The target is 2,4-dihydroxyhept-2-ene-1,7-dioic acid aldolase from Pannonibacter.

Target sequence: MTTETTTLPTRRCIVETEKASRYLQQLCKHFQHKIPAEFDTEQGKITFPMGVCTLKAEGTRLTMDVTAADSAALDRLQDVVGSHFIRFAFREPQELSWQAA

Starting nanobody, numbered sequentially along the chain: QLQLVETGGGLVKPGGSLRLSCVVSGFTDYDPSLAWVRQAPGKELEWVSTINIYSGREYYEDSVRGRFTISTDNAKNTLYLQMSSLKPEDTAVYYCARDPFIVIASPEEFDPWGQGTQVTVSS

Predicted complex (target, then binder):
């Protein structure tokens, strides 16, 4: 039997900040109240109904990846994750850039 | 605690217009999305539209895109749904709810609901 594996589209945002781990934990804790979220100080995963957000904090680099079935679902995920990050990072104004990964 | 009250329903002829209102109290800055859902007689709940109040992005179910417009007036804590080009298929009870994750496929997970307002589109 041959199984087909389809790679779901992913978009990536990289933020340079000394608070990378703090933002990762803050984002994961915020969503953990309603949906599955697992995290530690360096890695996180938030499972939304329309897709998955994974986070990695490496020193001063925060990487946020969103993966979903199509571009409409990716747009919604970017909107939810990005708008929350911007509000949490209000003391460090950011313009988020999401690129195909 | 969040409370939602819908008004503005009624009887209209096909092609007509209505504006629904949802007055929101107890809302906080960390609950970023508000939605309209509807239930036609004998049907399951159907998501209609969501607005992310942090970003201002509007989301619409395909059958209403171009005919319905979601908006907010933050000074009055009010969510609106402007409905135009109404069709008999739009007949339903319309509810407002919180949609914190823009959960378009699972309206049963929206939180919380008001009493609803009846929209009837009939000749």
């Amino acid at each position: 039997m041959t199984t087909e594996t389809t790679t779901l589209p992913t978009r990536r945002c990289i933020v340079e900040t000394e608070k990378a781990s703090r933002y990762l934990q803050q984002l994961c804790k915020h969503f953990q109240h309603k949906i599955p979220a697992e995290f530690d100080t360096e890695q996180g995963k938030i499972t939304f109904p329309m897709g998955v957000c994974t986070l990695k904090a490496e020193g001063t680099r925060l990487t946020m990846d969103v993966t979903a079935a199509d571009s409409a679902a990716l747009d919604r995920l970017q909107d939810v994750v990005g708008s929350h990050f911007i509000r949490f990072a209000f003391r460090e104004p950011q313009e988020l850039s999401w690129q195909a990964a | 605690q969040l409370q939602l009250v819908e008004t503005g329903g009624g009887l209209v002829k096909p092609g007509g217009s209505l504006r629904l209102s949802c007055v929101v109290s107890g809302f906080t800055d960390y609950d970023p999305s508000l939605a309209w859902v509807r239930q036609a007689p004998g049907k399951e709940l159907e998501w209609v539209s969501t607005i992310n109040i942090y970003s201002g992005r509007e989301y619409y179910e395909d059958s209403v895109r171009g005919r319905f417009t979601i908006s907010t007036d933050n000074a009055k804590n009010t969510l609106y749904l402007q409905m135009s080009s109404l069709k008999p298929e739009d007949t339903a009870v319309y509810y407002c709810a919180r949609d914190p994750f823009i959960v378009i496929a699972s309206p049963e997970e929206f939180d919380p609901w008001g009493q609803g307002t009846q929209v009837t589109v009939s000749s």

All structures and outcomes described here are computed predictions, and none rests on a binding measurement.

## Trial 1: Tyr59Gln + Phe101Leu

Binder Tyr59, in CDR2, lies against target Arg76 and hydrogen-bonds to Asp79, while binder Phe101, in CDR3, nestles among target Phe31, Lys34, Ile35 and Phe48. The double swap ranks far worse than the starting design and yields no reliable pose. Removing either ring may cost important packing, but their effects cannot be separated.

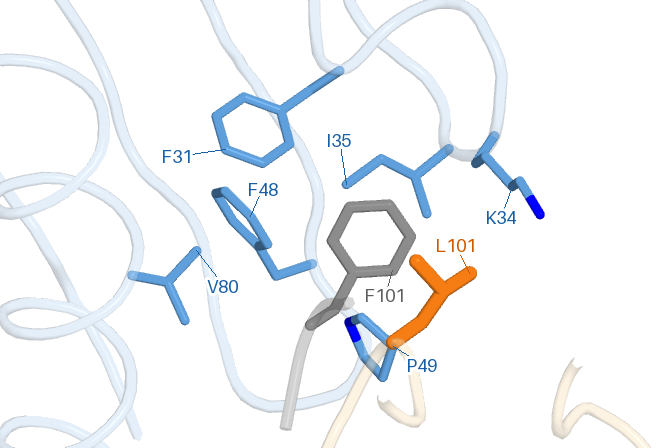
Phe101Leu, overlaid on the earlier pose near target Phe31, Lys34, Ile35 and Phe48, with the old side chain gray, the new one orange and target residues blue. These views use one predicted model apiece and draw its polar contacts as dashes; the discussion ignores those that don't recur across predictions.

## Trial 2: Pro32Tyr

In the binder's CDR1, Pro32 touches target His84. Tyrosine here outperforms the starting design in silico, making this variant the current lead. It reaches target Val80 as well as His84, suggesting that the larger ring fills available space. Binder Tyr54 also gains a hydrogen bond to target Arg87, and binder Phe101 extends to target Pro49.

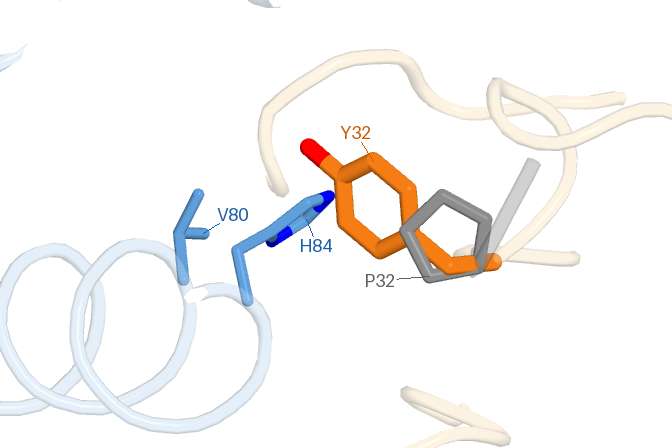
Pro32Tyr beside target Val80 and His84.

## Trial 3: Tyr30Arg + Asn52Ser

Binder Tyr30 (CDR1) rests on target His30 and Lys34, and binder Asn52 (CDR2) hydrogen-bonds to target Asp79 and Ser83. The variant ranks far worse than the current lead, and its placement is uncertain. Arginine may be repelled by Lys34, or serine may be too short to bridge both of asparagine's partners.

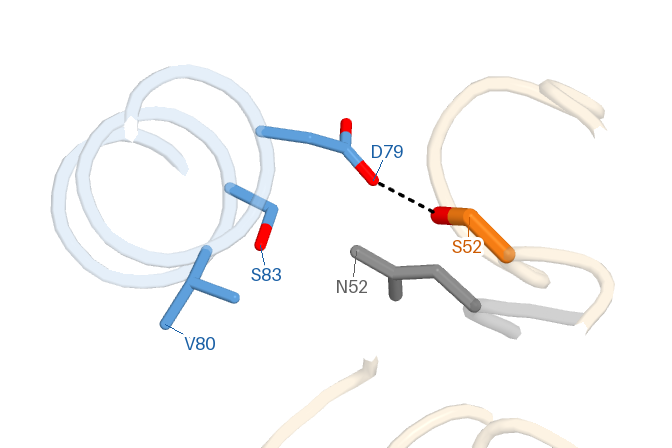
Asn52Ser with target Asp79, Val80 and Ser83.

## Trial 4: Arg57Leu + Tyr59Thr

In CDR2, Arg57 forms a salt bridge with target Asp75, Tyr59 leans on target Arg76, and both contact target Asp79. Replacing them gives a design that underperforms heavily in silico, with no dependable pose. Leucine cannot pair with an acid and threonine lacks tyrosine's reach, so the match to this charged helix probably suffers.

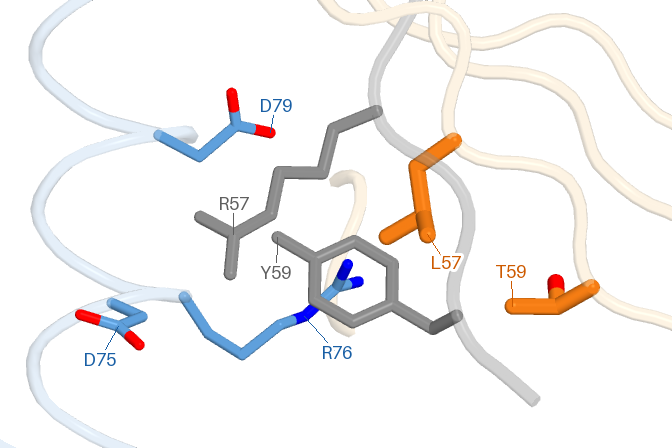
Arg57Leu + Tyr59Thr facing target Asp75, Arg76 and Asp79.

## Trial 5: Pro100Ser

Pro100, in CDR3, has no consistent partner on the target. With serine in its place, the nanobody ranks far worse and cannot be positioned reliably. Direct contacts do not explain this, although proline's rigid backbone may hold the neighboring interface residues in shape.

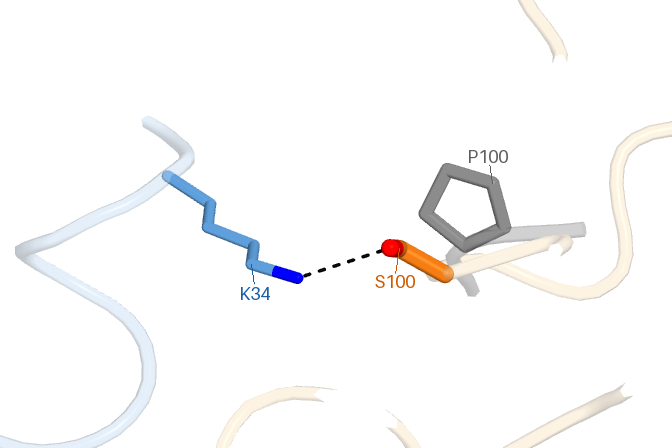
Pro100Ser shown with target Lys34.

## Trial 6: Asp29Ser + Val103Asn

Binder Asp29 (CDR1) only grazes target His30 and His84, whereas binder Val103 (CDR3) sits against target Pro49. This pair ranks far worse, leaving the binding mode unresolved. A polar amide may suit the nonpolar proline ring poorly, though the loss of Asp29 could matter as much.

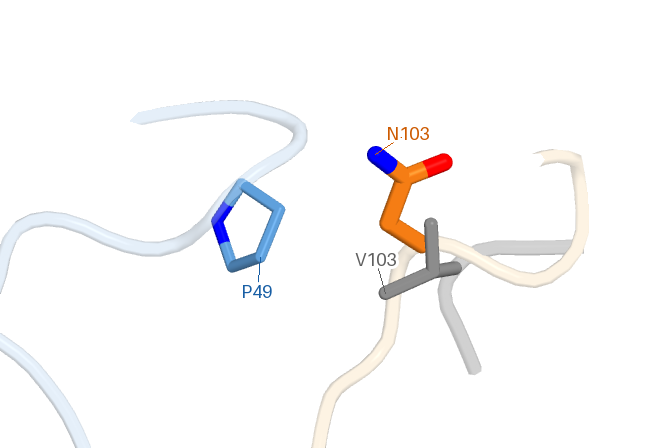
Val103Asn, overlaid on the earlier pose beside target Pro49.

## Trial 7: Tyr32Phe + Ile102Met

Binder Tyr32 covers target Val80 and His84. Ile102, in CDR3, touches target Arg76 and Val80 and has a backbone hydrogen bond with Arg76. The combination ranks better and becomes the current lead.

Phe32 keeps both contacts, so the hydroxyl appears dispensable. Met102 retains the backbone bond and the Val80 contact, though its packing against Arg76 lapses, as does the hydrogen bond from binder Tyr54 to target Arg87. A less polar ring or a more flexible chain may fit better around Val80, but the contacts show no clear cause.

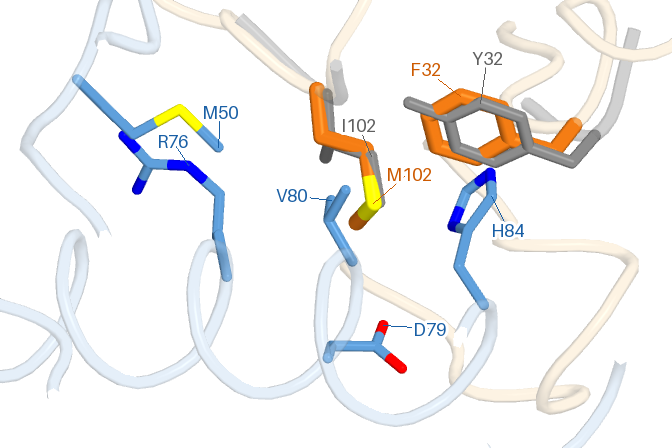
Tyr32Phe + Ile102Met among target Met50, Arg76, Val80 and His84.

## Trial 8: Tyr54Asp + Arg57Asn

Within CDR2, Tyr54 lies against target His84 and Arg87, while Arg57 pairs with target Asp75 and touches Asp79. The result ranks far worse than the current lead. Binder Asp54 makes a salt bridge with Arg87 and binder Asn57 hydrogen-bonds to Asp79, but the Asp75 bridge disappears and binder Tyr30 and Phe32 lose contacts. The new polar pairs apparently cannot replace what is lost.

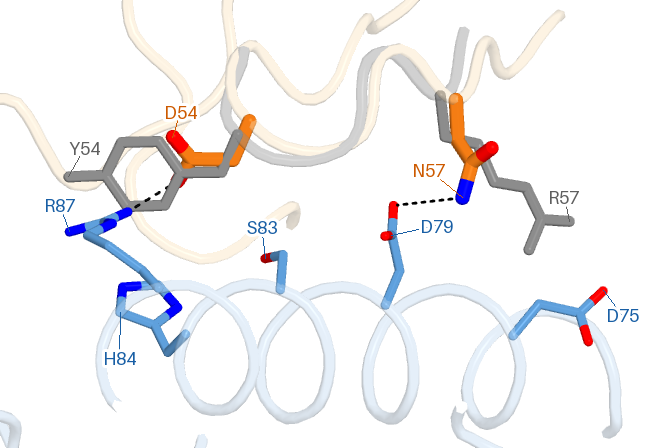
Tyr54Asp + Arg57Asn with target Asp75, Asp79, His84 and Arg87.

## Trial 9: Ser55Lys

Ser55, in CDR2, hydrogen-bonds to target Asp79. Lysine underperforms by a wide margin in silico, and no credible pose emerges. Although its charge complements aspartate, its long side chain probably cannot fit where the small hydroxyl does.

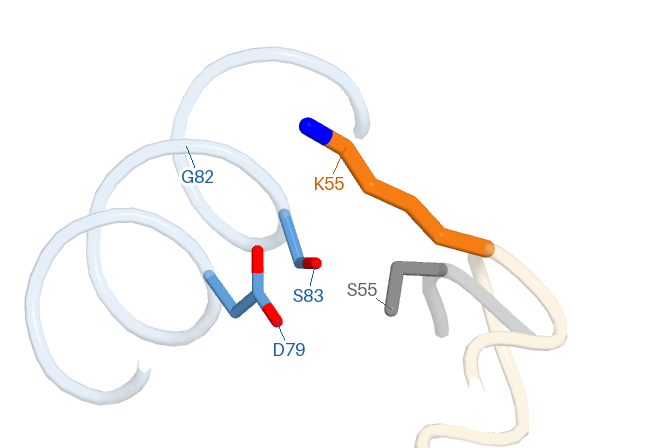
Ser55Lys near target Asp79, Gly82 and Ser83.

## Trial 10: Tyr30Pro + Tyr54Lys

Binder Tyr30 contacts target His30 and Lys34 and hydrogen-bonds to the His30 backbone, while binder Tyr54 meets target His84 and Arg87. Swapping both ranks far worse and leaves the pose in doubt. Proline may distort CDR1, and lysine would bring a positive charge toward Arg87; either could contribute.

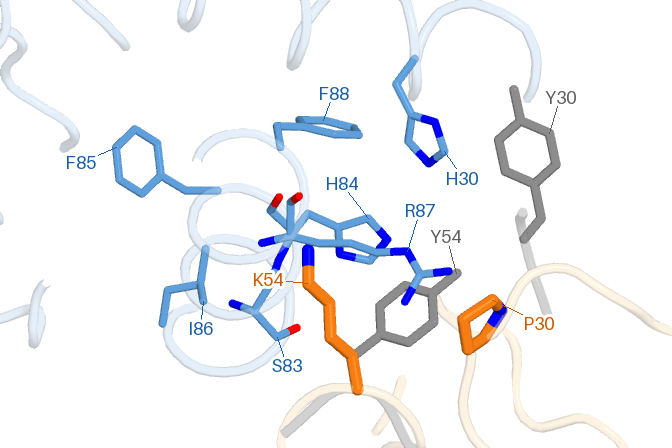
Tyr30Pro + Tyr54Lys, overlaid on the earlier pose near target His30, His84 and Arg87.

## Trial 11: Glu109Trp

The CDR3 residue Glu109 makes no lasting contact with the target. The tryptophan variant ranks far worse. Its new ring reaches target Pro49, but binder Tyr30, Phe32 and Tyr54 all lose interactions, suggesting that added bulk at the edge unsettles the rest of the interface.

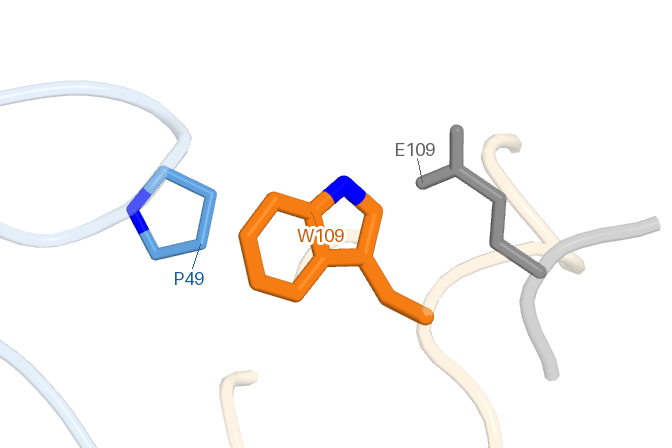
Glu109Trp next to target Pro49.

## Trial 12: Ile104Phe

Ile104, also in CDR3, rests against target Arg76. Phenylalanine ranks worse than the current lead. It still touches Arg76, and binder Met102 even gains packing with target Arg76 and Asp79, so the contacts leave the decline unexplained.

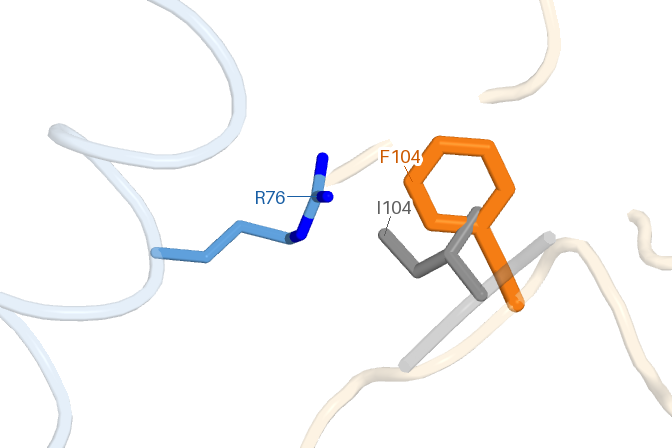
Ile104Phe alongside target Arg76.

## Trial 13: Tyr54Gln + Met102Trp

Binder Tyr54 adjoins target His84 and Arg87, and binder Met102 touches target Val80 while keeping its backbone bond with Arg76. In silico, the variant underperforms severely and lacks a trustworthy pose. Tryptophan may crowd the space near Val80, while glutamine gives up an aromatic face.

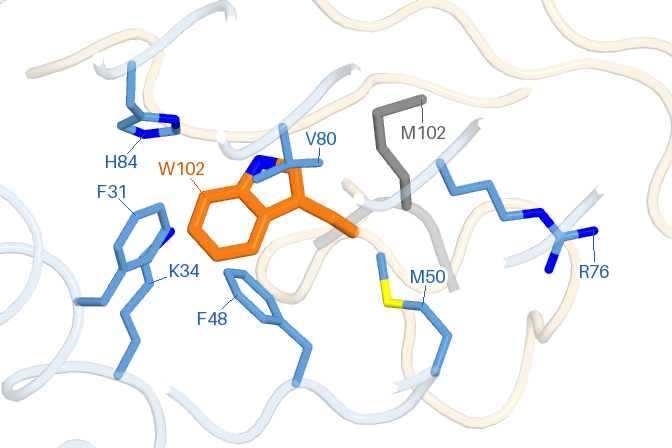
Met102Trp amid target Phe31, Phe48, Met50, Arg76 and Val80.

## Trial 14: Tyr59Phe

Binder Tyr59 lies along target Arg76 and hydrogen-bonds to Asp79, and this swap removes only its hydroxyl. The design ranks far worse, with no well-defined complex. Because the ring remains, the hydrogen bond to Asp79 is probably the critical loss.

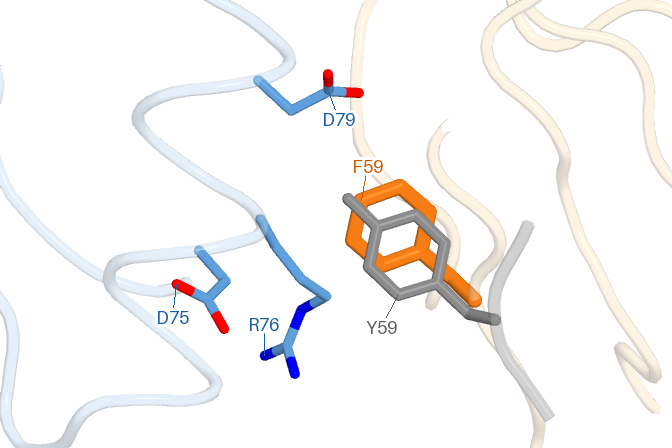
Tyr59Phe opposite target Asp75, Arg76 and Asp79.

## Trial 15: Phe32Val + Ile104Ser

Binder Phe32 spans target Val80 and His84, and binder Ile104 contacts target Arg76. Together, the smaller residues rank far worse. Val32 merely brushes target Arg87, Ser104 has no stable partner, and binder Tyr30 and Tyr54 lose contacts. Gains elsewhere, including binder Val103 against target Met50, seem unable to offset the missing packing.

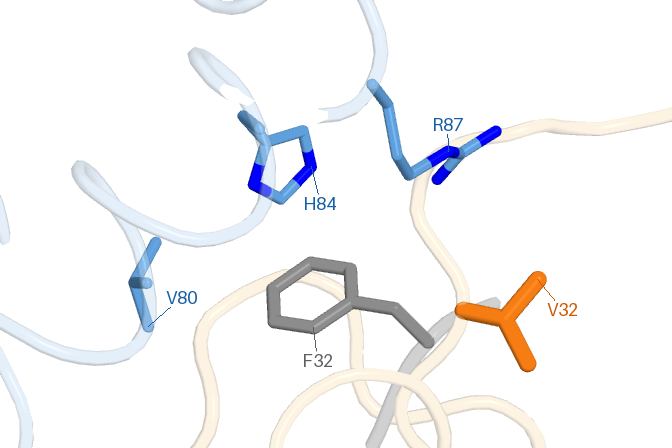
Phe32Val with target Val80, His84 and Arg87.

## Trial 16: Phe101Glu + Met102Gly

Binder Phe101 occupies the largely nonpolar patch of target Phe31, Lys34, Ile35, Phe48 and Pro49, while its neighbor Met102 engages target Arg76 and Val80. The double swap greatly underperforms in silico. The nanobody shifts: Glu101 hydrogen-bonds to target His30 and His84, Gly102 scarcely reaches Val80, and binder Tyr30 loses its contacts. A carboxylate and a residue without a side chain are probably poor substitutes for this hydrophobic anchor.

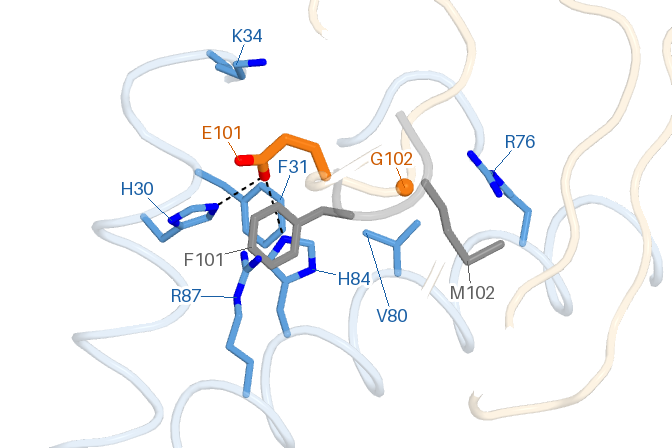
Phe101Glu + Met102Gly near target His30, Val80 and His84, with the earlier binder overlaid on the new pose.

## Trial 17: Tyr59Lys + Val103Ala

Binder Tyr59 engages target Arg76 and Asp79, and binder Val103 meets target Pro49. This variant ranks far worse and has no convincing placement. Lysine may be unwelcome beside Arg76 and fail to mimic tyrosine's hydrogen bond, while alanine offers Pro49 less surface.

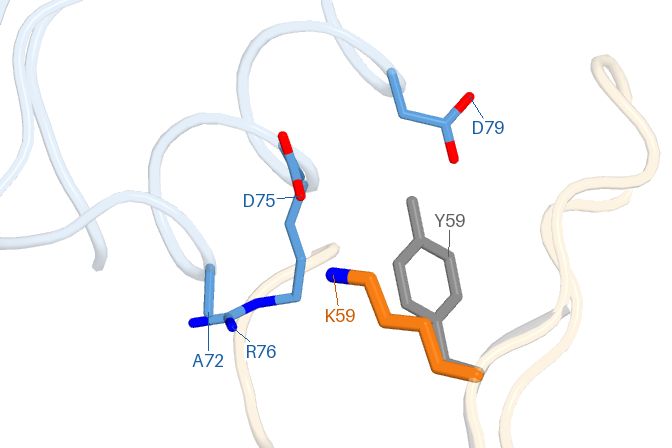
Tyr59Lys, overlaid on the earlier pose near target Asp75, Arg76 and Asp79.

## Trial 18: Asp29Thr

Binder Asp29 makes only glancing contact with target His30 and His84. Threonine here ranks far worse. It skims target Arg87, which now forms a salt bridge with binder Asp31, while binder Tyr30 and Phe32 lose contacts. Asp29 may therefore help to position CDR1.

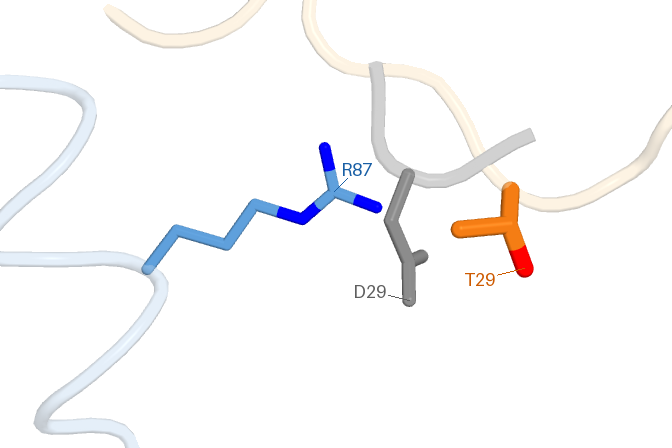
Asp29Thr near target Arg87, with the earlier binder overlaid on the new pose.

## Trial 19: Val103Leu + Ser106Arg

In CDR3, Val103 touches target Pro49, and Ser106 has no regular target contact. The pair outperforms the current lead in silico and is kept. Leu103 still meets Pro49, and Arg106 finds no steady partner. Leucine may cover the proline more fully, but the contacts do not explain the gain, and neither swap can be credited alone.

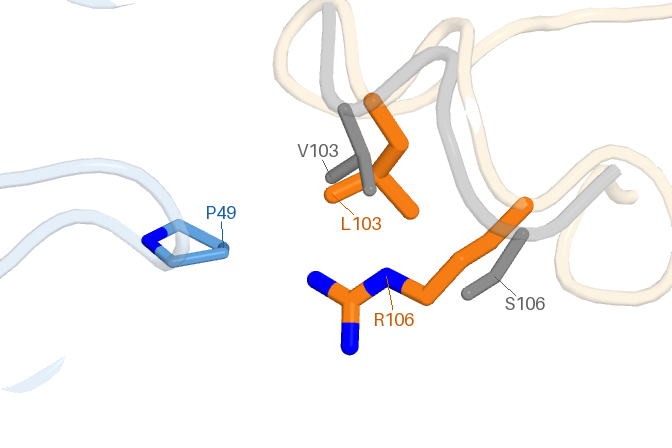
Val103Leu + Ser106Arg shown with target Pro49.

## Resulting design

The best design comes from trial 19 and carries Pro32Phe + Ile102Met + Val103Leu + Ser106Arg. It ranks far better than the starting nanobody, and its interface is predicted with confidence.

Final sequence: QLQLVETGGGLVKPGGSLRLSCVVSGFTDYDFSLAWVRQAPGKELEWVSTINIYSGREYYEDSVRGRFTISTDNAKNTLYLQMSSLKPEDTAVYYCARDPFMLIARPEEFDPWGQGTQVTVSS

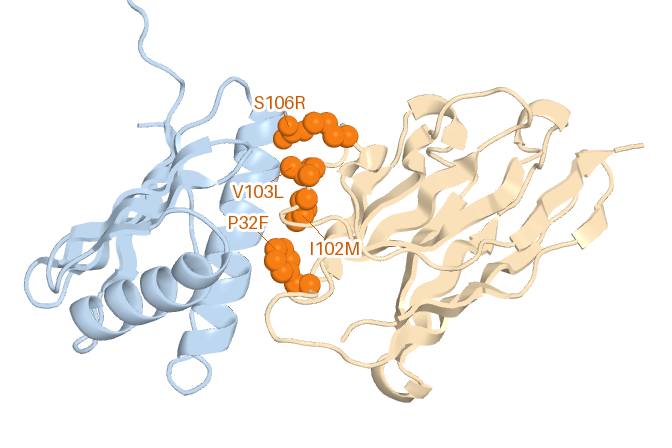
The whole final complex, with the target pale blue, the binder pale orange and side chains that differ from the start as orange spheres.

## What the predictions favor

Against the target helix bearing Asp75, Asp79 and Ser83, the predictions favor precisely placed polar groups in CDR2: the Asn52 amide, the small Ser55 hydroxyl, the Arg57 charge and the Tyr59 hydroxyl. Single swaps support this directly at positions 55 and 59.

Around them, the preferred binder residues are aromatic or aliphatic, although much of this evidence comes from paired swaps. Tyr30 meets target His30 and Lys34, Phe32 covers target Val80 and His84, Tyr54 lies on target His84 and Arg87, and Phe101 fills the patch around target Phe31 and Phe48. Medium-sized nonpolar chains at binder positions 102 to 104 suit target Val80, Pro49 and Arg76.

The predictions disfavor making these packing residues small or polar, and adding bulk at binder positions 55, 104 or 109. They also favor keeping binder Asp29 and Pro100, which hardly engage the target but may shape the loops that do.